# Side-chain replacements in a minibinder against Cmr5

The target was the type III-B CRISPR module-associated protein Cmr5 from Thermus.

Target sequence: MRTRSQLWAQGAYERVKEAAQKGGTWAEDYQTMALKFPVLVRQAGLAQALAFVDSRGKEAHKRFLDDLAQVLGRKGGRELAEEALRAELLLYLRLTREVLQASGWFKRFAQALIEGAS

Starting binder: QETISMFTLVTYFDYVMAKAKYKGKKLKEDSGPSKKLIKKVLKAVKNGTFTKDDLEKLTKSFPSEVDLANFAFAYRKKAAKELGDSFYDLNQ

Predicted structure:
Amino acid sequence: MRTRSQLWAQGAYERVKEAAQKGGTWAEDYQTMALKFPVLVRQAGLAQALAFVDSRGKEAHKRFLDDLAQVLGRKGGRELAEEALRAELLLYLRLTREVLQASGWFKRFAQALIEGAS
Amino acid sequence: QETISMFTLVTYFDYVMAKAKYKGKKLKEDSGPSKKLIKKVLKAVKNGTFTKDDLEKLTKSFPSEVDLANFAFAYRKKAAKELGDSFYDLNQ
Repeated sequence: MRTRSQLWAQGAYERVKEAAQKGGTWAEDYQTMALKFPVLVRQAGLAQALAFVDSRGKEAHKRFLDDLAQVLGRKGGRELAEEALRAELLLYLRLTREVLQASGWFKRFAQALIEGAS
Repeated sequence: QETISMFTLVTYFDYVMAKAKYKGKKLKEDSGPSKKLIKKVLKAVKNGTFTKDDLEKLTKSFPSEVDLANFAFAYRKKAAKELGDSFYDLNQ
């Protein structure tokens, strides 16, 4: 039996590996967002970080957000962003913790599996 | 007495700010209370002496939801500046 964190790590690994296979500038953009996203949450808070990527991100950045949301059991990044905006306090606290934990796995795997990011 | 961690307080403040922005309010750090209050709260949280009662009193001391959100905005920026990237760490 796996812990929740182990399931998130496996989901993140599989998705980052797929992103790496695309290669080129697209994979570099994906990696860039995977590396930056935990910092965005820490600096701006959950709701603003999600909204920023959902509204302003490149296609690869939005794919990263979709991948993160799916690991967390949501359909995609837009749904997760809307959920954070409408959440009551207890859900907002849980989402923040879960997003930070799962995005940490994405960051680690993006560093390990994707070459050439700046 | 139950104490409030940095993670919990910052998340609560992010929640307050998000709700204010969702209602269309603009937040400005120069509209908040004195830097002395921010430093006092930050020190108490760092030292593990900021309680739920302290949070309730702090929240009630603001005349409006927007004033509380402006304080939250200013507090967050100060915490990040003084404590760096780790001020909001899951390892608390």

All structures here were modeled, and every effect on binding is a prediction, not a measurement.

## 1. F7L and A18I

In binder helix 1, Phe7 lay against target Thr96, Arg97 and Leu100, while Ala18 grazed target Ala47 and Tyr92. The design scored far below the start. Ile18 packed against both of its neighbors, but Leu7 retained only Arg97. Lost aromatic surface may have contributed, although neither replacement was tested alone.

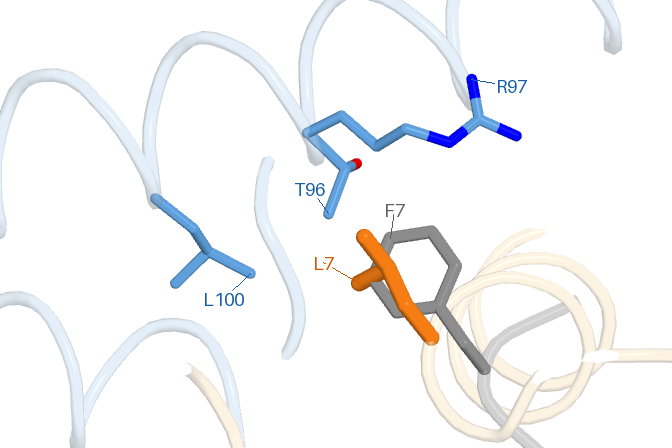
F7L beside Thr96, Arg97 and Leu100, with the old side chain gray, the new one orange and target residues blue. Only one of the repeated predictions is pictured each time, with dashes for its possible hydrogen bonds; the discussion ignores those that don't recur across predictions.

## 2. T11Y

Thr11, also in binder helix 1, nestled against target Tyr92, Leu93 and Thr96. The calculation strongly disfavored tyrosine here. No reliable binding arrangement emerged, suggesting that the ring was too large for the space.

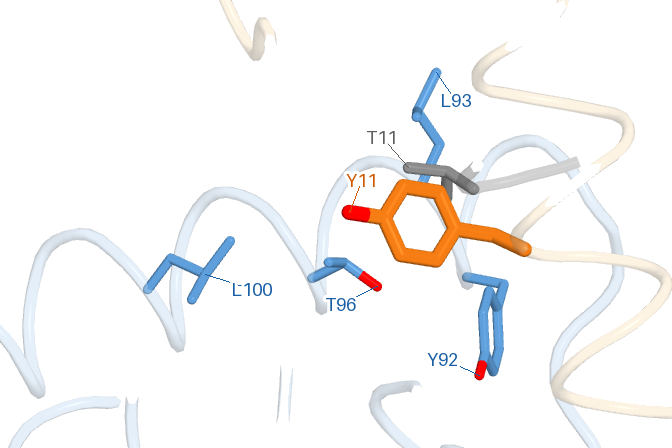
T11Y with target Tyr92, Leu93, Thr96 and Leu100.

## 3. Y15W and F87D

Binder Tyr15 rested on target Glu88, Leu89 and Tyr92, and Phe87 in helix 5 only brushed target Arg42. Predicted affinity was higher, and both replacements were kept. Trp15 preserved the packing and added a hydrogen bond to the target's Ala87 backbone, plausibly through its indole NH. Binder Asp87 made no lasting contact. Elsewhere, binder Asp85 gained a salt bridge to Arg42, while Lys19 lost its hydrogen bonds to the target backbone.

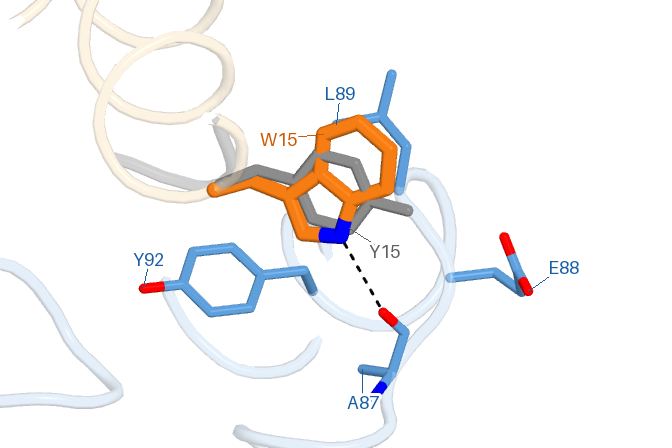
Y15W with target Ala87, Glu88, Leu89 and Tyr92.

## 4. T11V, W15Y, I38V and L90I

Binder Thr11 and Trp15 flanked target Tyr92, Ile38 in helix 2 lay off the interface, and the loop residue Leu90 touched target Leu100 and Gln101. This design scored below the best design so far. Packing persisted at positions 11, 15 and 90, but Tyr15 lacked the bond to target Ala87, one possible cause among the combined changes.

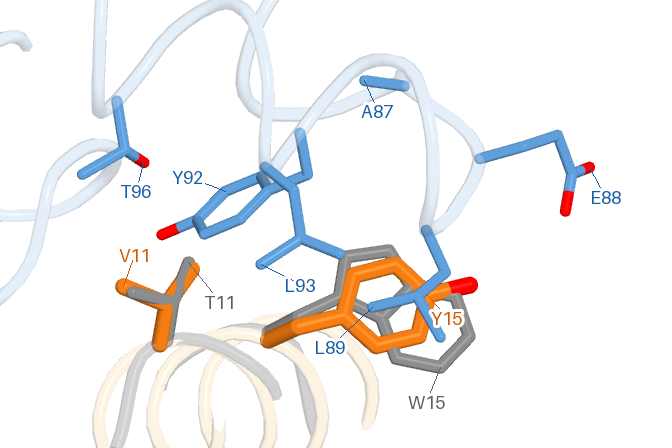
W15Y and T11V with target Ala87, Glu88, Leu89, Tyr92, Leu93 and Thr96.

## 5. W15F

Binder Trp15, which both packed on the target and bonded to its Ala87 backbone, was replaced alone. By the model, the result was less likely to bind. Phe15 kept the packing partners but had no hydrogen-bond donor, and binder Asp85 lost its salt bridge. Binder Lys19 regained a bond to Ala87, apparently without making up for the smaller, nonpolar ring.

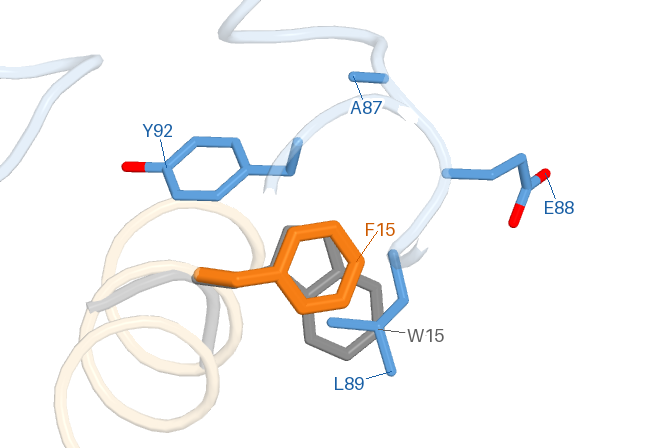
W15F with target Ala87, Glu88, Leu89 and Tyr92.

## 6. L90R

Binder Leu90 leaned on target Leu100 and Gln101. With arginine there, predicted affinity was essentially unchanged, and leucine stayed. Arg90 found no stable partner, implying that leucine's contacts had contributed little.

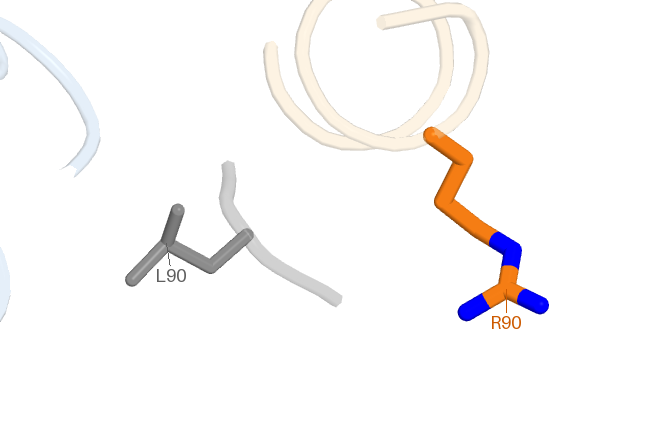
L90R, with the old binder overlaid on the new pose and no target residue near enough to draw.

## 7. D89N

Asp89 in binder helix 5 had no consistent target contact. The calculation was indifferent to the replacement, which was not kept. Asn89 also stayed clear of the target, so the charge probably mattered little, and a new bond from binder Tyr88 to the target's Arg42 backbone brought no evident benefit.

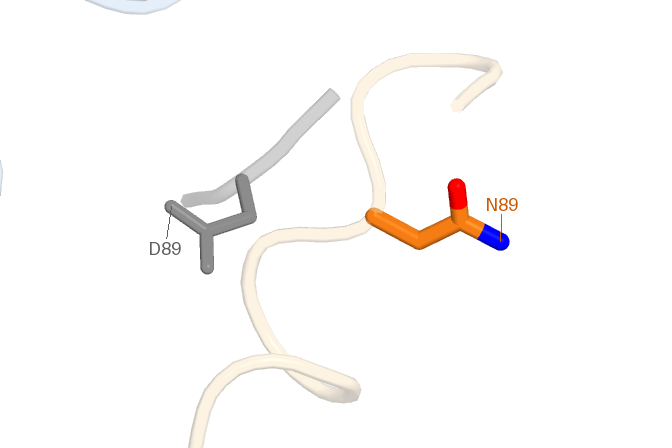
D89N, with the old binder superimposed on the new pose and no target residue within drawing range.

## 8. F7M, Y22Q, R76Q and L90I

Binder Phe7 and Leu90 shared the patch around target Leu100, Tyr22 covered target Leu85, and Arg76 in helix 4 hydrogen-bonded to the target's Arg42 backbone. Predicted affinity was much lower. The binder shifted, positions 7, 76 and 90 disengaged, and Gln22 scarcely reached Leu85. Several anchors were probably weakened at once.

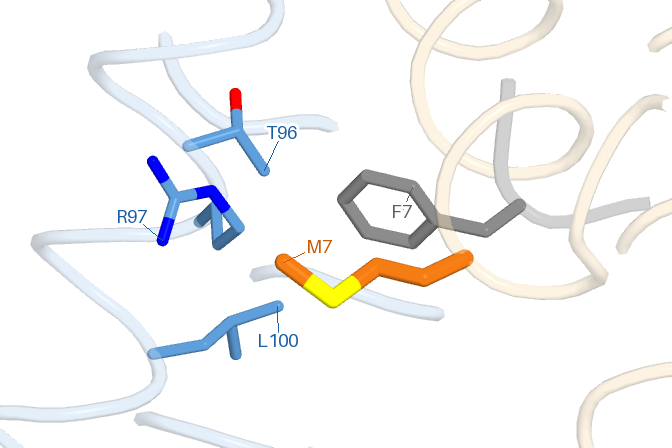
F7M with target Thr96, Arg97 and Leu100.

## 9. A80L

Ala80 in binder helix 4 did not reliably reach the target. The leucine variant scored above the best design so far and succeeded it. Leu80 packed against target Gln43, while binder Asp14 gained hydrogen bonds to target Tyr92 and the Leu46 backbone. The longer side chain likely filled a gap and settled the wider interface.

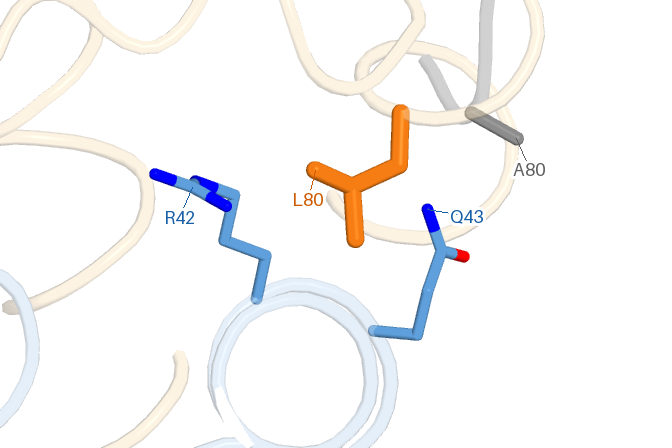
A80L with target Arg42 and Gln43.

## 10. F7L and D85E

Binder Phe7 spanned target Thr96, Arg97 and Leu100, and Asp85 in helix 5 touched target Arg42 and hydrogen-bonded to Gln43. The model rated the pair far less likely to bind. Leu7 reached only Leu100, and Glu85 lost its partners despite keeping the charge. Either change could have been responsible, although F7L had now accompanied a large drop twice.

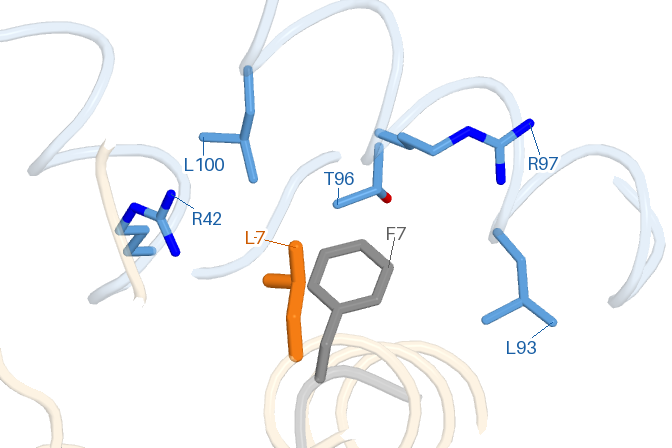
F7L with target Arg42, Leu93, Thr96, Arg97 and Leu100.

## 11. W15H

Binder Trp15 still lay across target Glu88, Leu89 and Tyr92 and bonded to the Ala87 backbone. Histidine was disfavored by the calculation. His15 kept all these contacts, so the hydrogen bond alone did not explain the preference for tryptophan, whose broad hydrophobic ring probably mattered too.

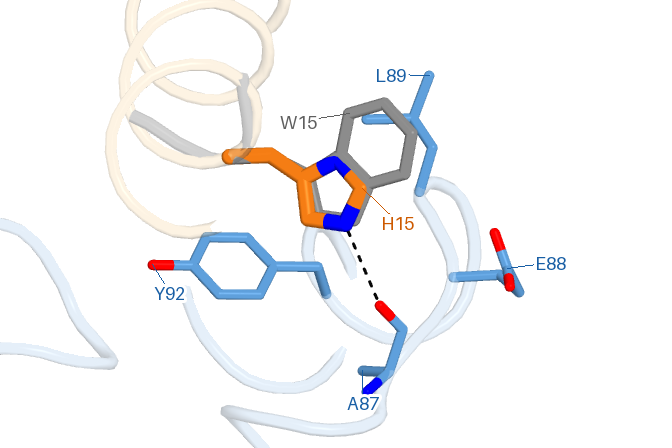
W15H with target Ala87, Glu88, Leu89 and Tyr92.

## 12. R76A

Binder Arg76 hydrogen-bonded to the backbone of target Arg42, near the end of a helix. The alanine variant scored far below the best design so far. The model could no longer place the binder with confidence. Exposed carbonyls at a helix end suit a long, positively charged donor, so alanine likely removed an anchor.

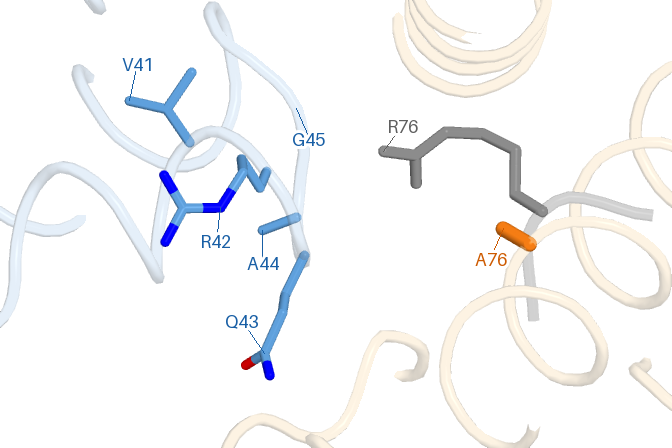
R76A with target Val41, Arg42, Gln43, Ala44 and Gly45.

## 13. K19R and L80Q

Lys19 in binder helix 1 bonded to the target's Ala87 backbone, and Leu80 rested on target Gln43. Predicted affinity was lower. Both new residues kept those contacts, but binder Asp14 lost the interactions it had gained with A80L. This hinted at a preference for a nonpolar residue at position 80, though K19R could have contributed.

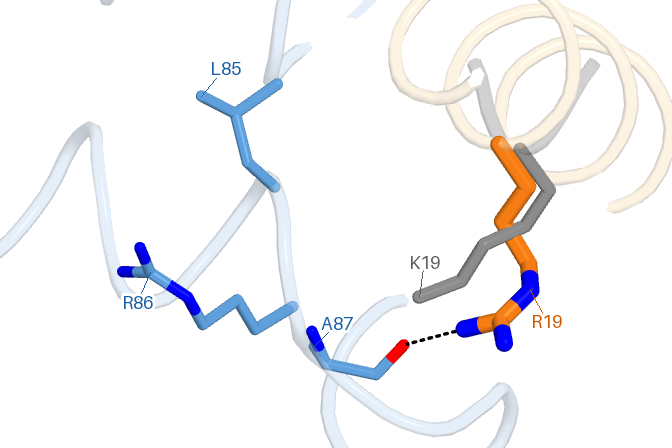
K19R with target Leu85, Arg86 and Ala87.

## 14. L90F

By this stage, binder Leu90 had no persistent target contact. Phenylalanine scored about level with it and was not adopted. Phe90 likewise stayed off the target, presumably leaving its extra surface unused.

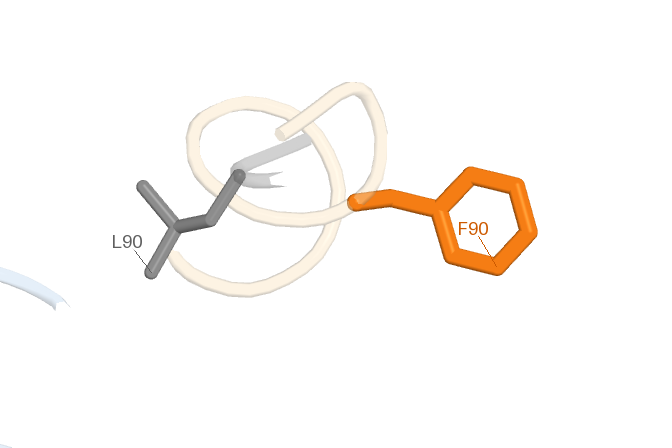
L90F, with the old binder laid over the new pose and no target residue close enough to show.

## 15. F7V and R76Q

Binder Phe7 packed around target Arg97, and Arg76 held the target's Arg42 backbone. The combination was strongly disfavored by the calculation. No dependable pose was found, consistent with valine lacking the ring's reach and glutamine lacking arginine's length and charge, though their effects were not separated.

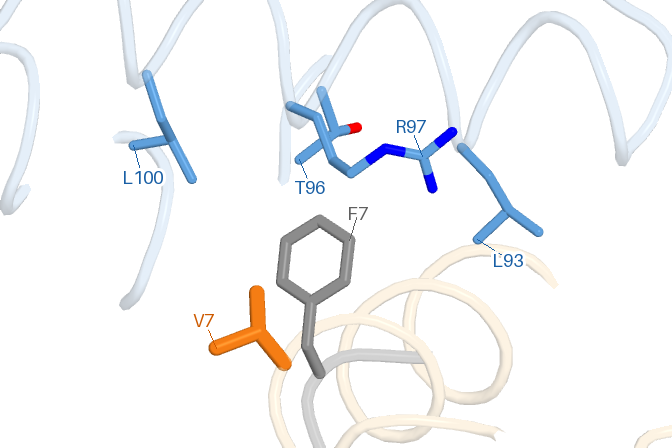
F7V with target Leu93, Thr96, Arg97 and Leu100.

## 16. T11A, Y12N, L80P and L90G

Binder Thr11 touched target Tyr92, Leu93 and Thr96, Tyr12 touched target Leu89, and Leu80 touched target Gln43, while Leu90 was free. This design was much less likely to bind, by the model. Its placement was uncertain. The smaller side chains probably stripped away packing, and proline may have distorted helix 4.

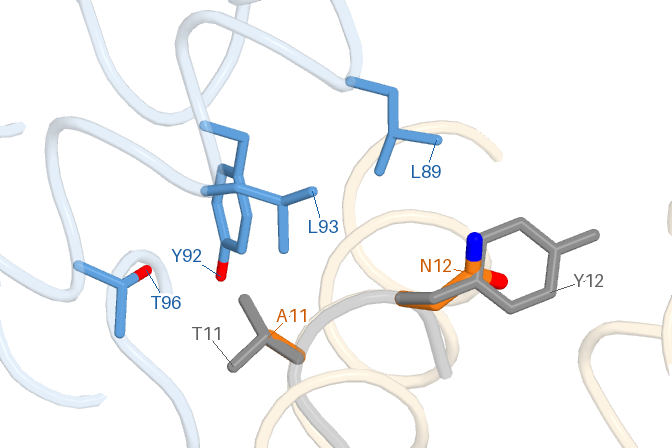
T11A and Y12N with target Leu89, Tyr92, Leu93 and Thr96.

## 17. L90I

Binder Leu90, still disengaged from the target, was replaced alone. Predicted affinity was higher, and isoleucine was carried forward. Ile90 packed against target Leu100 and Gln101, and its backbone hydrogen-bonded to Arg97. Branching near the backbone may have steadied the loop, and the gain suggested that other replacements drove the losses in designs 4 and 8.

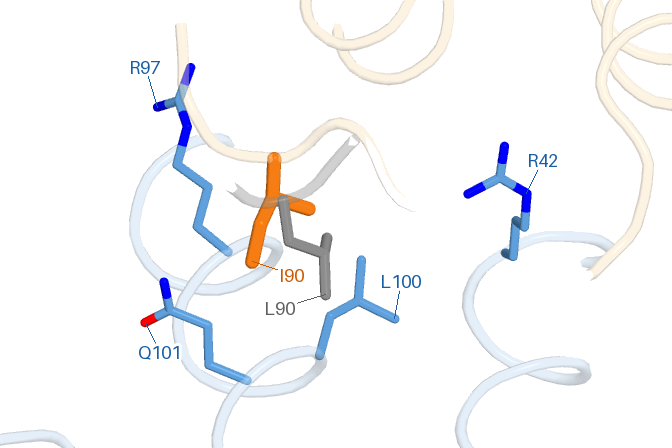
L90I with target Arg42, Arg97, Leu100 and Gln101.

## 18. T11V, Y12F, M17I and D89Y

Binder Thr11 and Tyr12 lay along the target helix bearing Leu89 and Tyr92, Met17 skimmed target Gln48, and Asp89 had no partner. The design scored above the best design so far, and all the replacements were kept. Val11 and Phe12 held the same contacts with less polar side chains, and Ile17 remained marginal. Binder Tyr89 packed against target Pro38, Arg42 and Leu100 and bonded to the Pro38 backbone, although binder Asp14 lost its hydrogen bonds. The new ring plausibly helped but was not tested alone.

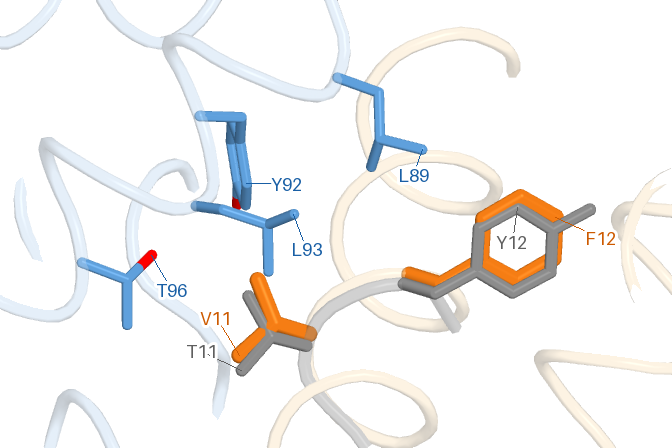
T11V and Y12F with target Leu89, Tyr92, Leu93 and Thr96.

## Final design and target preferences

Design 18 was the best overall, with a confidently modeled interface and predicted affinity far above the start. It carried T11V, Y12F, Y15W, M17I, A80L, F87D, D89Y and L90I.

Final binder: QETISMFTLVVFFDWVIAKAKYKGKKLKEDSGPSKKLIKKVLKAVKNGTFTKDDLEKLTKSFPSEVDLANFAFAYRKKALKELGDSDYYINQ

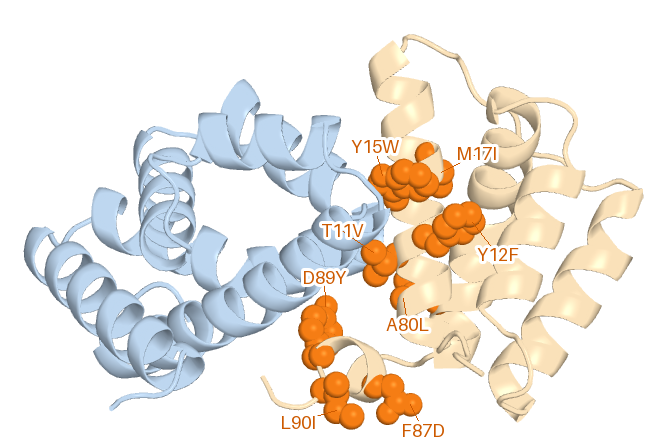
The final complex, with the target pale blue, the binder pale orange and side chains that differ from the start as orange spheres.

Along the target surface from Leu85 to Leu100, the predictions favored a largely hydrophobic face on binder helix 1: phenylalanine at 7, compact valine or threonine at 11, an aromatic ring at 12, and tryptophan at 15, combining broad packing with a bond to the target's Ala87 backbone.

Around target Arg42, they favored binder Arg76 for backbone hydrogen bonding and leucine at 80 for packing. The best design also used Asp85 for a salt bridge and tyrosines at 88 and 89 to bridge target Arg42 and Leu100. Isoleucine was preferred at binder position 90, although its contacts did not persist in the final model.

The predictions argued against a bulky ring at binder position 11, smaller rings at 15 and loss of Arg76. Replacing Phe7 or placing proline in helix 4 also appeared costly, though both were tested only alongside other changes.